# Mutating a minibinder against EthD

The target is the bacterial protein EthD: MPKVVITAQIEDPDKWEKGFRTHGPLFRSQTVTKPISFATIAGNQVAVCAEPDDLDAFMKGMDSPATAEAMAFDGVKRETVKIFVLDKEFKV

The starting design is a 92-residue minibinder: MVDRIVEEARKIAEKLGDEDTIEFIDENRDEARKLVRRALRRLRREGYPKGEGFFKFMRAILDELNVDLETYAIYGNLLYYVFEYLDKLRAQ

Folding the sequences together gives this model.
Amino acid sequence: MPKVVITAQIEDPDKWEKGFRTHGPLFRSQTVTKPISFATIAGNQVAVCAEPDDLDAFMKGMDSPATAEAMAFDGVKRETVKIFVLDKEFKV
Amino acid sequence: MVDRIVEEARKIAEKLGDEDTIEFIDENRDEARKLVRRALRRLRREGYPKGEGFFKFMRAILDELNVDLETYAIYGNLLYYVFEYLDKLRAQ
Repeated sequence: MPKVVITAQIEDPDKWEKGFRTHGPLFRSQTVTKPISFATIAGNQVAVCAEPDDLDAFMKGMDSPATAEAMAFDGVKRETVKIFVLDKEFKV
Repeated sequence: MVDRIVEEARKIAEKLGDEDTIEFIDENRDEARKLVRRALRRLRREGYPKGEGFFKFMRAILDELNVDLETYAIYGNLLYYVFEYLDKLRAQ
């Protein structure tokens, strides 16, 4: 299954990470059972990389009210969310 | 009642493959009970959260406990399952 990269602007990196780490059950319900990698960078921006077991279920879950509530509480600026499905490969 | 809630939360964690939460419950049953009692006490005082208030309500419980980030995350995961079960009870 392809990896999915999600980027967004956030209000506060520490607040975001604290809330994000409590969303394991939500992500599991959206078929993410593998570890999620993430980083925050200057300018209060975050990148998350997930590898869902079922991409369609994951993408549907990203539109769910539960995900919207989690993002709002973590201080994610919803209008800045970008989702990249890494469906192309360059063999090196 | 508390024990039933812990067991039903554990069943939800099993369904989702959340082995860390299962292990926490199995090895720290008294601590899990205390967390559930705290959640029930707060529900009795404030009522069940509506809509987007769920994560705010959960965070309020966790912030009172003044625990490290790792514990914060595991408690948050357990509370998610607890509230999922309690929400099902309210819906019947």

The site on EthD is largely helical. One stretch runs from K15 to S29, with nonpolar P25 and L26 between the positive charges of K18, R21 and R28. Another, from P65 to D74, offers the ring of F73 beside acidic E69 and D74.

At the start, binder residues 16 to 18, where helix 1 runs into a loop, meet target R28. Binder helix 4 covers target F73, and helix 5 lies along the target from K18 to L26.

Every structure and outcome here is a prediction, with no measurements behind it. Each step mutates the parent, meaning the best design so far.

## Step 1: D18N

With D18N, the binder is predicted to fall far short of the parent. Binder D18 rests against target R28, and with asparagine there the complex has no reliable arrangement. The two side chains are similar in size, which suggests that the negative charge beside the arginine matters.

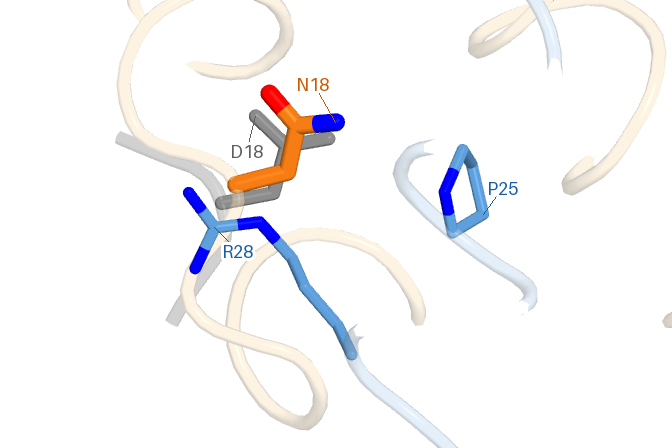
D18N overlaid on the parent's pose, with the old side chain gray, the new one orange, and target P25 and R28 blue. These views use one predicted model apiece and draw its polar contacts as dashes; a bond that most other predictions lack is treated as absent in the text.

## Step 2: G53I/R59N/N77Y

Against the parent, G53I/R59N/N77Y is computed to be much weaker. In the parent, R59 on helix 4 touches target F73 and forms a salt bridge with target D74, N77 on helix 5 meets target P25, and G53 has no lasting contact. The variant cannot be placed with confidence. A lost charge pair or added bulk could be responsible, but the effects are not separable.

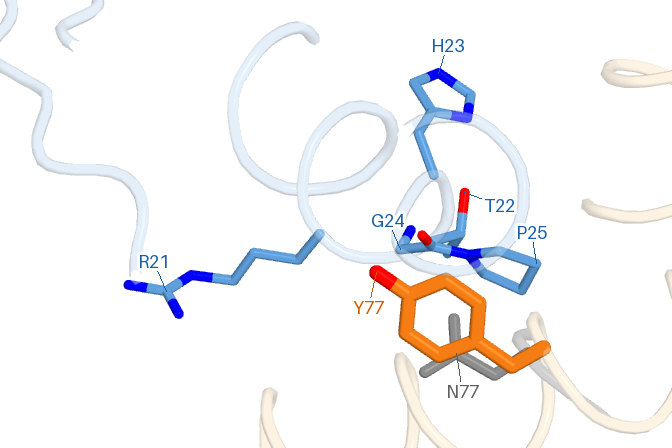
N77Y overlaid on the parent's pose, beside target R21 through P25.

## Step 3: I12L/L69D/A91S

Predicted binding improves with I12L/L69D/A91S, and all three mutations carry forward. On binder helix 5, L69 lay against target K18 and R21. The aspartate stays against K18 and adds a salt bridge to it, while binder D63 loses its own bridge to that lysine and binder E52 eases off target E69.

Binder positions 12 and 91 make no steady target contact before or after. An acid facing a basic patch is therefore the likeliest explanation, though L69D is not tested alone.

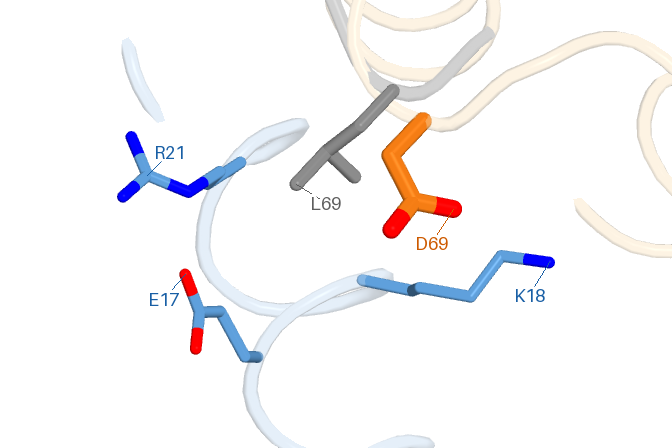
L69D beside target E17, K18 and R21.

## Step 4: L16D

The L16D variant is expected to bind far less well than the parent. At the end of binder helix 1, L16 nestles against target R28 and S29, and its backbone hydrogen-bonds to R28. Aspartate leaves no dependable docking, perhaps because a short, charged group cannot replace leucine's nonpolar packing.

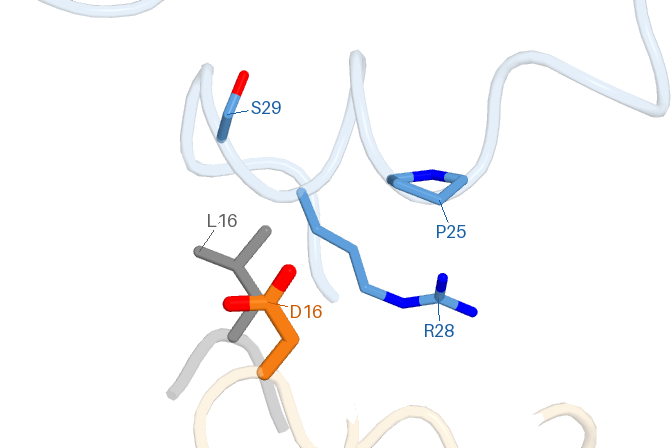
L16D beside target P25, R28 and S29.

## Step 5: Y80L

Carrying Y80L, the modelled binder engages the target much less readily. Y80 on binder helix 5 covers target P25 and L26, whereas the leucine variant finds no convincing placement. Leucine is chemically suited to a nonpolar patch, so the trouble may be its shorter reach or its shape.

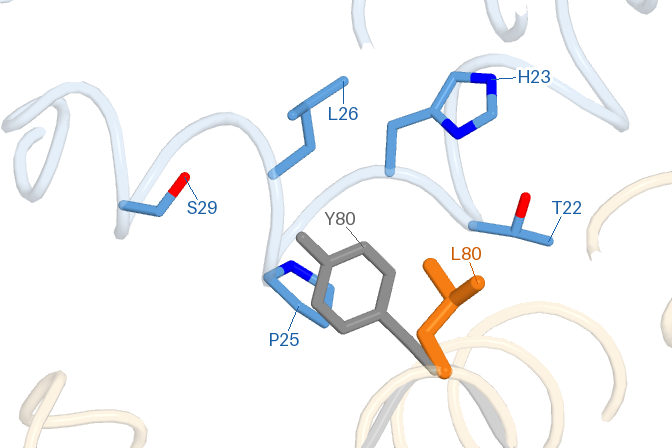
Y80L near target P25, L26 and S29.

## Step 6: E52A

Once E52A is introduced, predicted binding is about as tight as before, and the parent stays. Binder E52, in a loop, only grazes target E69, while alanine settles against target P65 and E69. Neither the closer contact nor the removal of a like charge brings a clear benefit.

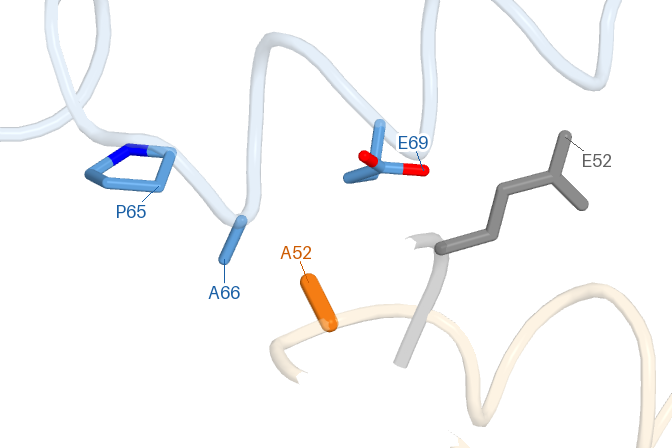
E52A near target P65, A66 and E69, with the parent overlaid on the new pose.

## Step 7: D63W/D69Y/Y72E

The binder with D63W/D69Y/Y72E trails the parent by a wide margin in predicted binding. On helix 5, D69 had paired with target K18 and Y72 had leaned on target K18 and T22; D63 on helix 4 had no steady partner. The variant's position on the target is uncertain. Losing both the salt bridge and the ring at 72 plausibly hurts, although the tryptophan may contribute.

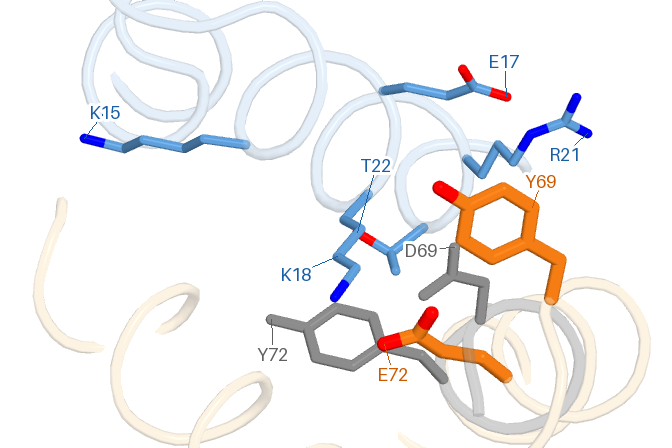
D69Y and Y72E near target K18, R21 and T22.

## Step 8: M58K

Compared with the parent, M58K is predicted to be far stronger, and it becomes the new parent. M58 on binder helix 4 had no consistent target contact. Lysine hydrogen-bonds to both the backbone and side chain of target T22 and lies against target F73. It seems to suit this mixed surface by offering a hydrocarbon stem to the ring and an amino tip to the oxygens.

The neighbours adjust too. Binder N77 gains contact with target T22 and a hydrogen bond to the backbone of target G24. Binder K56 leaves target F73, and binder R59 gives up its bridge to target D74 and sits near the like charge of target K15. The gains apparently outweigh these costs.

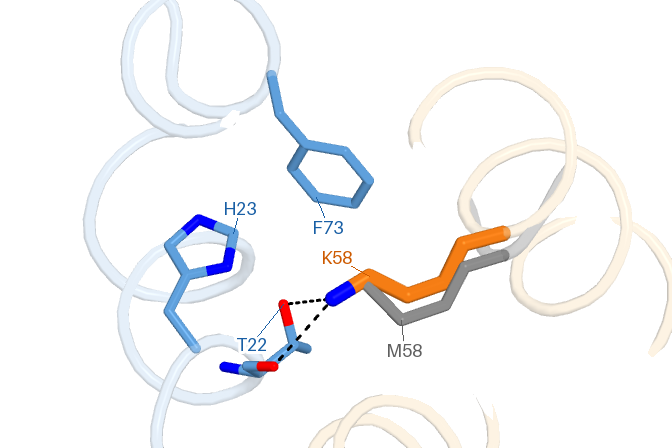
M58K beside target T22, H23 and F73.

## Step 9: F55D

Computed binding is essentially unchanged by F55D, which is not kept. F55 on binder helix 4 spans target H23, E69, A70 and F73; aspartate retains only E69 and F73.

Shifts elsewhere may compensate. Binder K58 slips off target F73, but binder K56 returns to it, the backbone of binder G53 hydrogen-bonds to target E69, and binder R59 moves from target K15 back to its bridge with target D74.

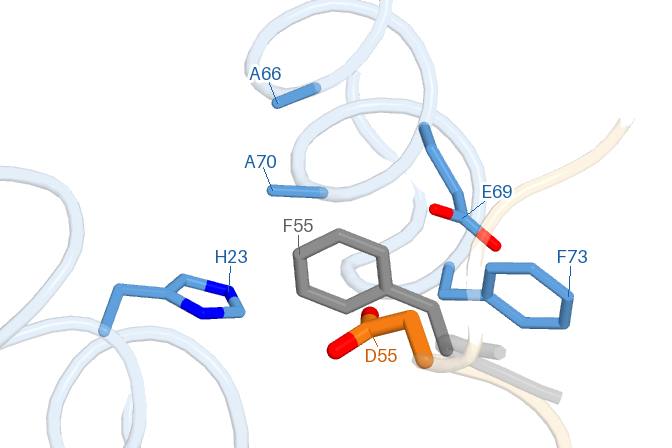
F55D among target H23, E69, A70 and F73.

## Step 10: L16F

The L16F variant's predicted binding falls far below the parent's. Binder L16 touches target P25, R28 and S29. Phenylalanine keeps R28 and S29 but loses P25 and the backbone hydrogen bond to R28. Together with L16D, this suggests that leucine's particular fit matters as well as its nonpolar character.

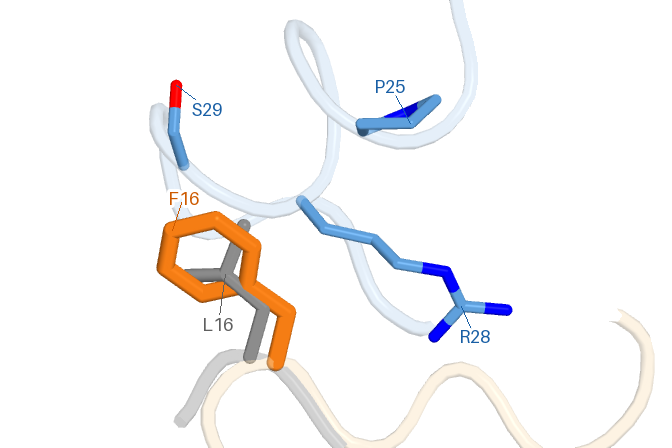
L16F beside target P25, R28 and S29.

## Step 11: L16V/E52R/A73L

With L16V/E52R/A73L, the design is expected to bind much less readily. Besides replacing L16, it alters binder E52, which now rests on target P65, A66 and E69, and binder A73, which sits against target R21. No trustworthy complex emerges. Valine is a reasonable suspect given the earlier results at 16, but either of the larger side chains could also interfere.

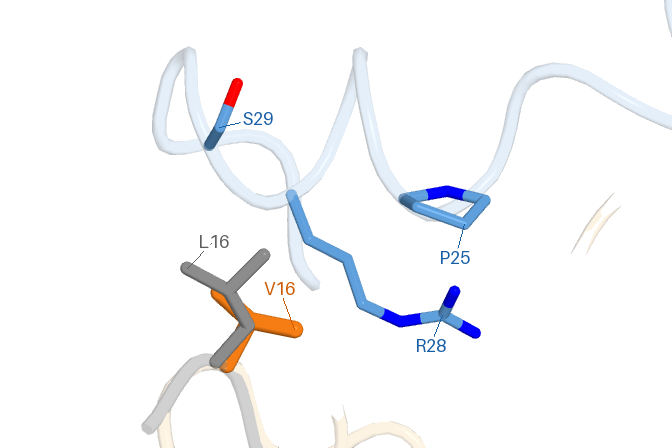
L16V beside target P25, R28 and S29.

## Step 12: R59W

Once R59W is made, the binder is predicted to be weaker. Binder R59 lies on target F73 and hydrogen-bonds to its backbone. Tryptophan gives up that bond, removes the charge near target K15, hydrogen-bonds to target T22 and spreads over target H23, E69, A70 and F73.

Meanwhile, binder F55, K58 and N77 lose their packing against target H23, F73 and T22, respectively. The large ring appears to win its contacts at its neighbours' expense.

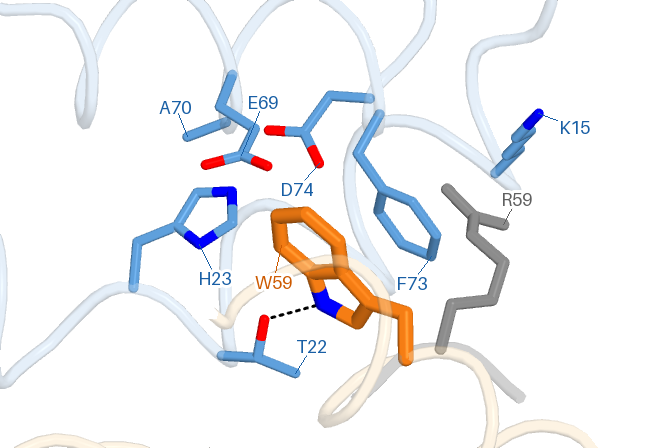
R59W among target T22, H23, E69, A70 and F73.

## Step 13: F55R

The binder carrying F55R greatly underperforms the parent in modelled binding. The ring that lay across target H23, E69, A70 and F73 is gone, and no well-defined complex results. Since aspartate is tolerated here, losing the ring is not explanation enough. Arginine may be too long, or unwelcome beside binder K56, K58 and R59, but the contacts do not settle this.

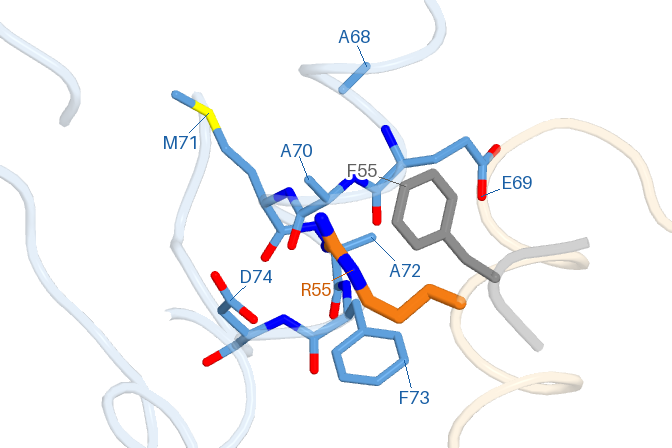
F55R overlaid on the parent's pose, beside target A68 through D74.

## Step 14: D69E

Set against the parent, D69E is computed to be weaker. Binder D69 forms a salt bridge with target K18, whereas glutamate holds no steady target contact. A new hydrogen bond from binder K58 to target H23 does not make up the difference. The charge is the same, so the extra methylene probably puts it out of position.

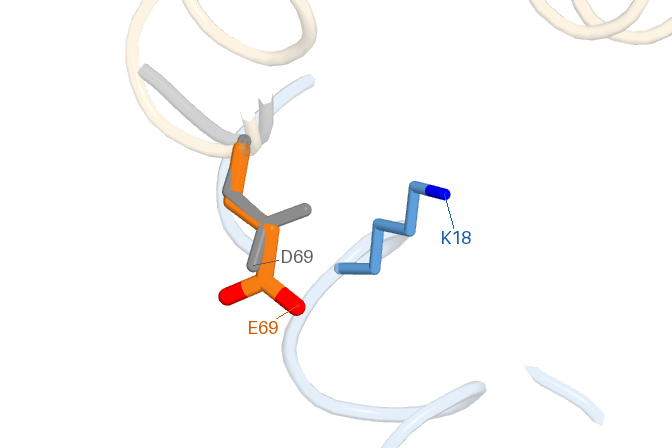
D69E beside target K18.

## Step 15: R59I/Y72G/N77F

Predicted binding deteriorates sharply with R59I/Y72G/N77F. Binder I59 only brushes target F73, without arginine's hydrogen bond. Binder G72 loses target K18 and scarcely reaches T22. Binder F77 lies on target T22, G24 and P25, but cannot donate asparagine's hydrogen bond to the G24 backbone. Binder K56 also replaces K58 against target F73. Lost packing and lost hydrogen bonds may share the blame.

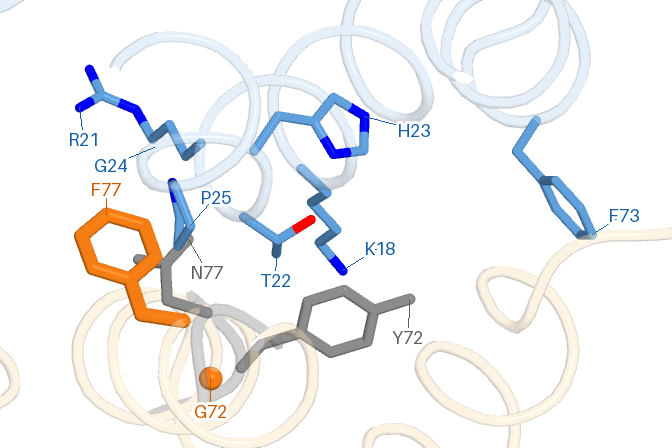
N77F and Y72G near target K18, T22, G24 and P25.

## Step 16: D18Q/N77T/Y80V

The D18Q/N77T/Y80V variant lags far behind the parent in expected binding and has no reliable docked position. It removes the binder's acid beside target R28, shortens the side chain bonded to target G24, and puts a small valine where tyrosine covered target P25 and L26. The changes at 18 and 80 echo D18N and Y80L, though no mutation is isolated here.

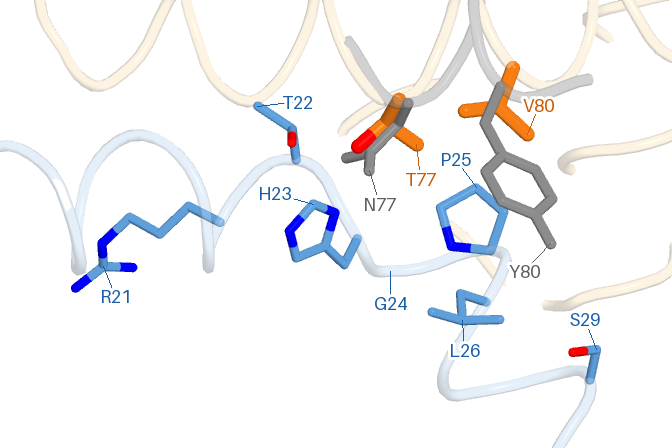
N77T and Y80V near target T22, G24, P25 and L26.

## Step 17: Y80M

With Y80M, the binder is predicted to bind more readily, and the mutation is kept. Methionine covers target P25 and L26 as tyrosine did, and binder K58 gains a hydrogen bond to target H23. A long, flexible side chain may mould to this patch while retaining reach that leucine lacks, although the contacts alone do not show why it surpasses tyrosine.

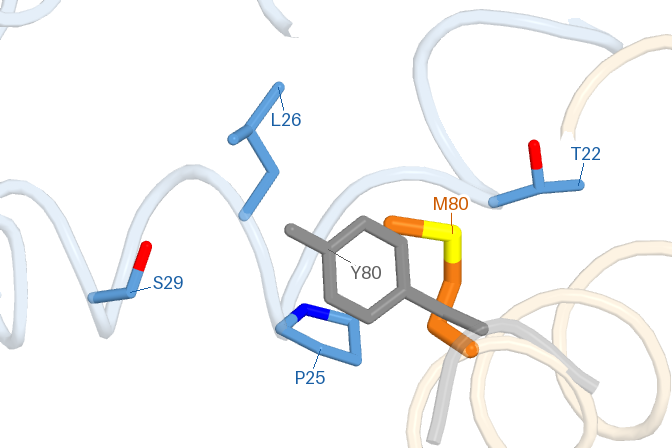
Y80M beside target T22, P25, L26 and S29.

## The final design: I12L/M58K/L69D/Y80M/A91S

The best design overall is: MVDRIVEEARKLAEKLGDEDTIEFIDENRDEARKLVRRALRRLRREGYPKGEGFFKFKRAILDELNVDDETYAIYGNLLMYVFEYLDKLRSQ

It is predicted to bind far better than the starting design, and its interface is modelled with confidence.

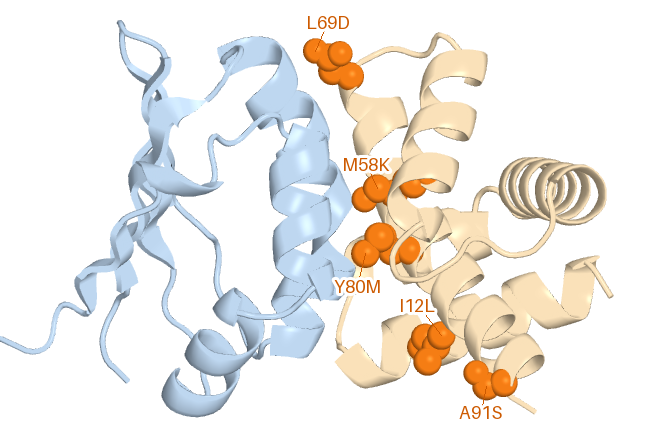
The final complex, with the target pale blue, the binder pale orange, and side chains that differ from the start as orange spheres.

## What EthD wants from a binder

At the centre of the site, the predictions favor side chains that both pack and donate hydrogen bonds. Lysine at binder 58 has the clearest support, reaching target T22, H23 and F73. Beside it, binder R59 bonds to the backbone of target F73, and binder N77 to those of target R21 and G24.

Along helix 5, they favor a short acid at 69 for target K18 and a long, flexible nonpolar residue at 80 for target P25 and L26. Binder Y72, A73 and Y81 add packing, though none is tested alone. Around target R28, they favor keeping binder L16 and D18.

Binder 52 tolerates alanine and 55 tolerates aspartate, with no predicted gain. The changes to avoid are aspartate or phenylalanine at 16, a neutral amide at 18, arginine at 55, tryptophan at 59, glutamate at 69 and leucine at 80. On this surface, predicted binding seems to depend on a side chain's length and shape as well as its chemistry.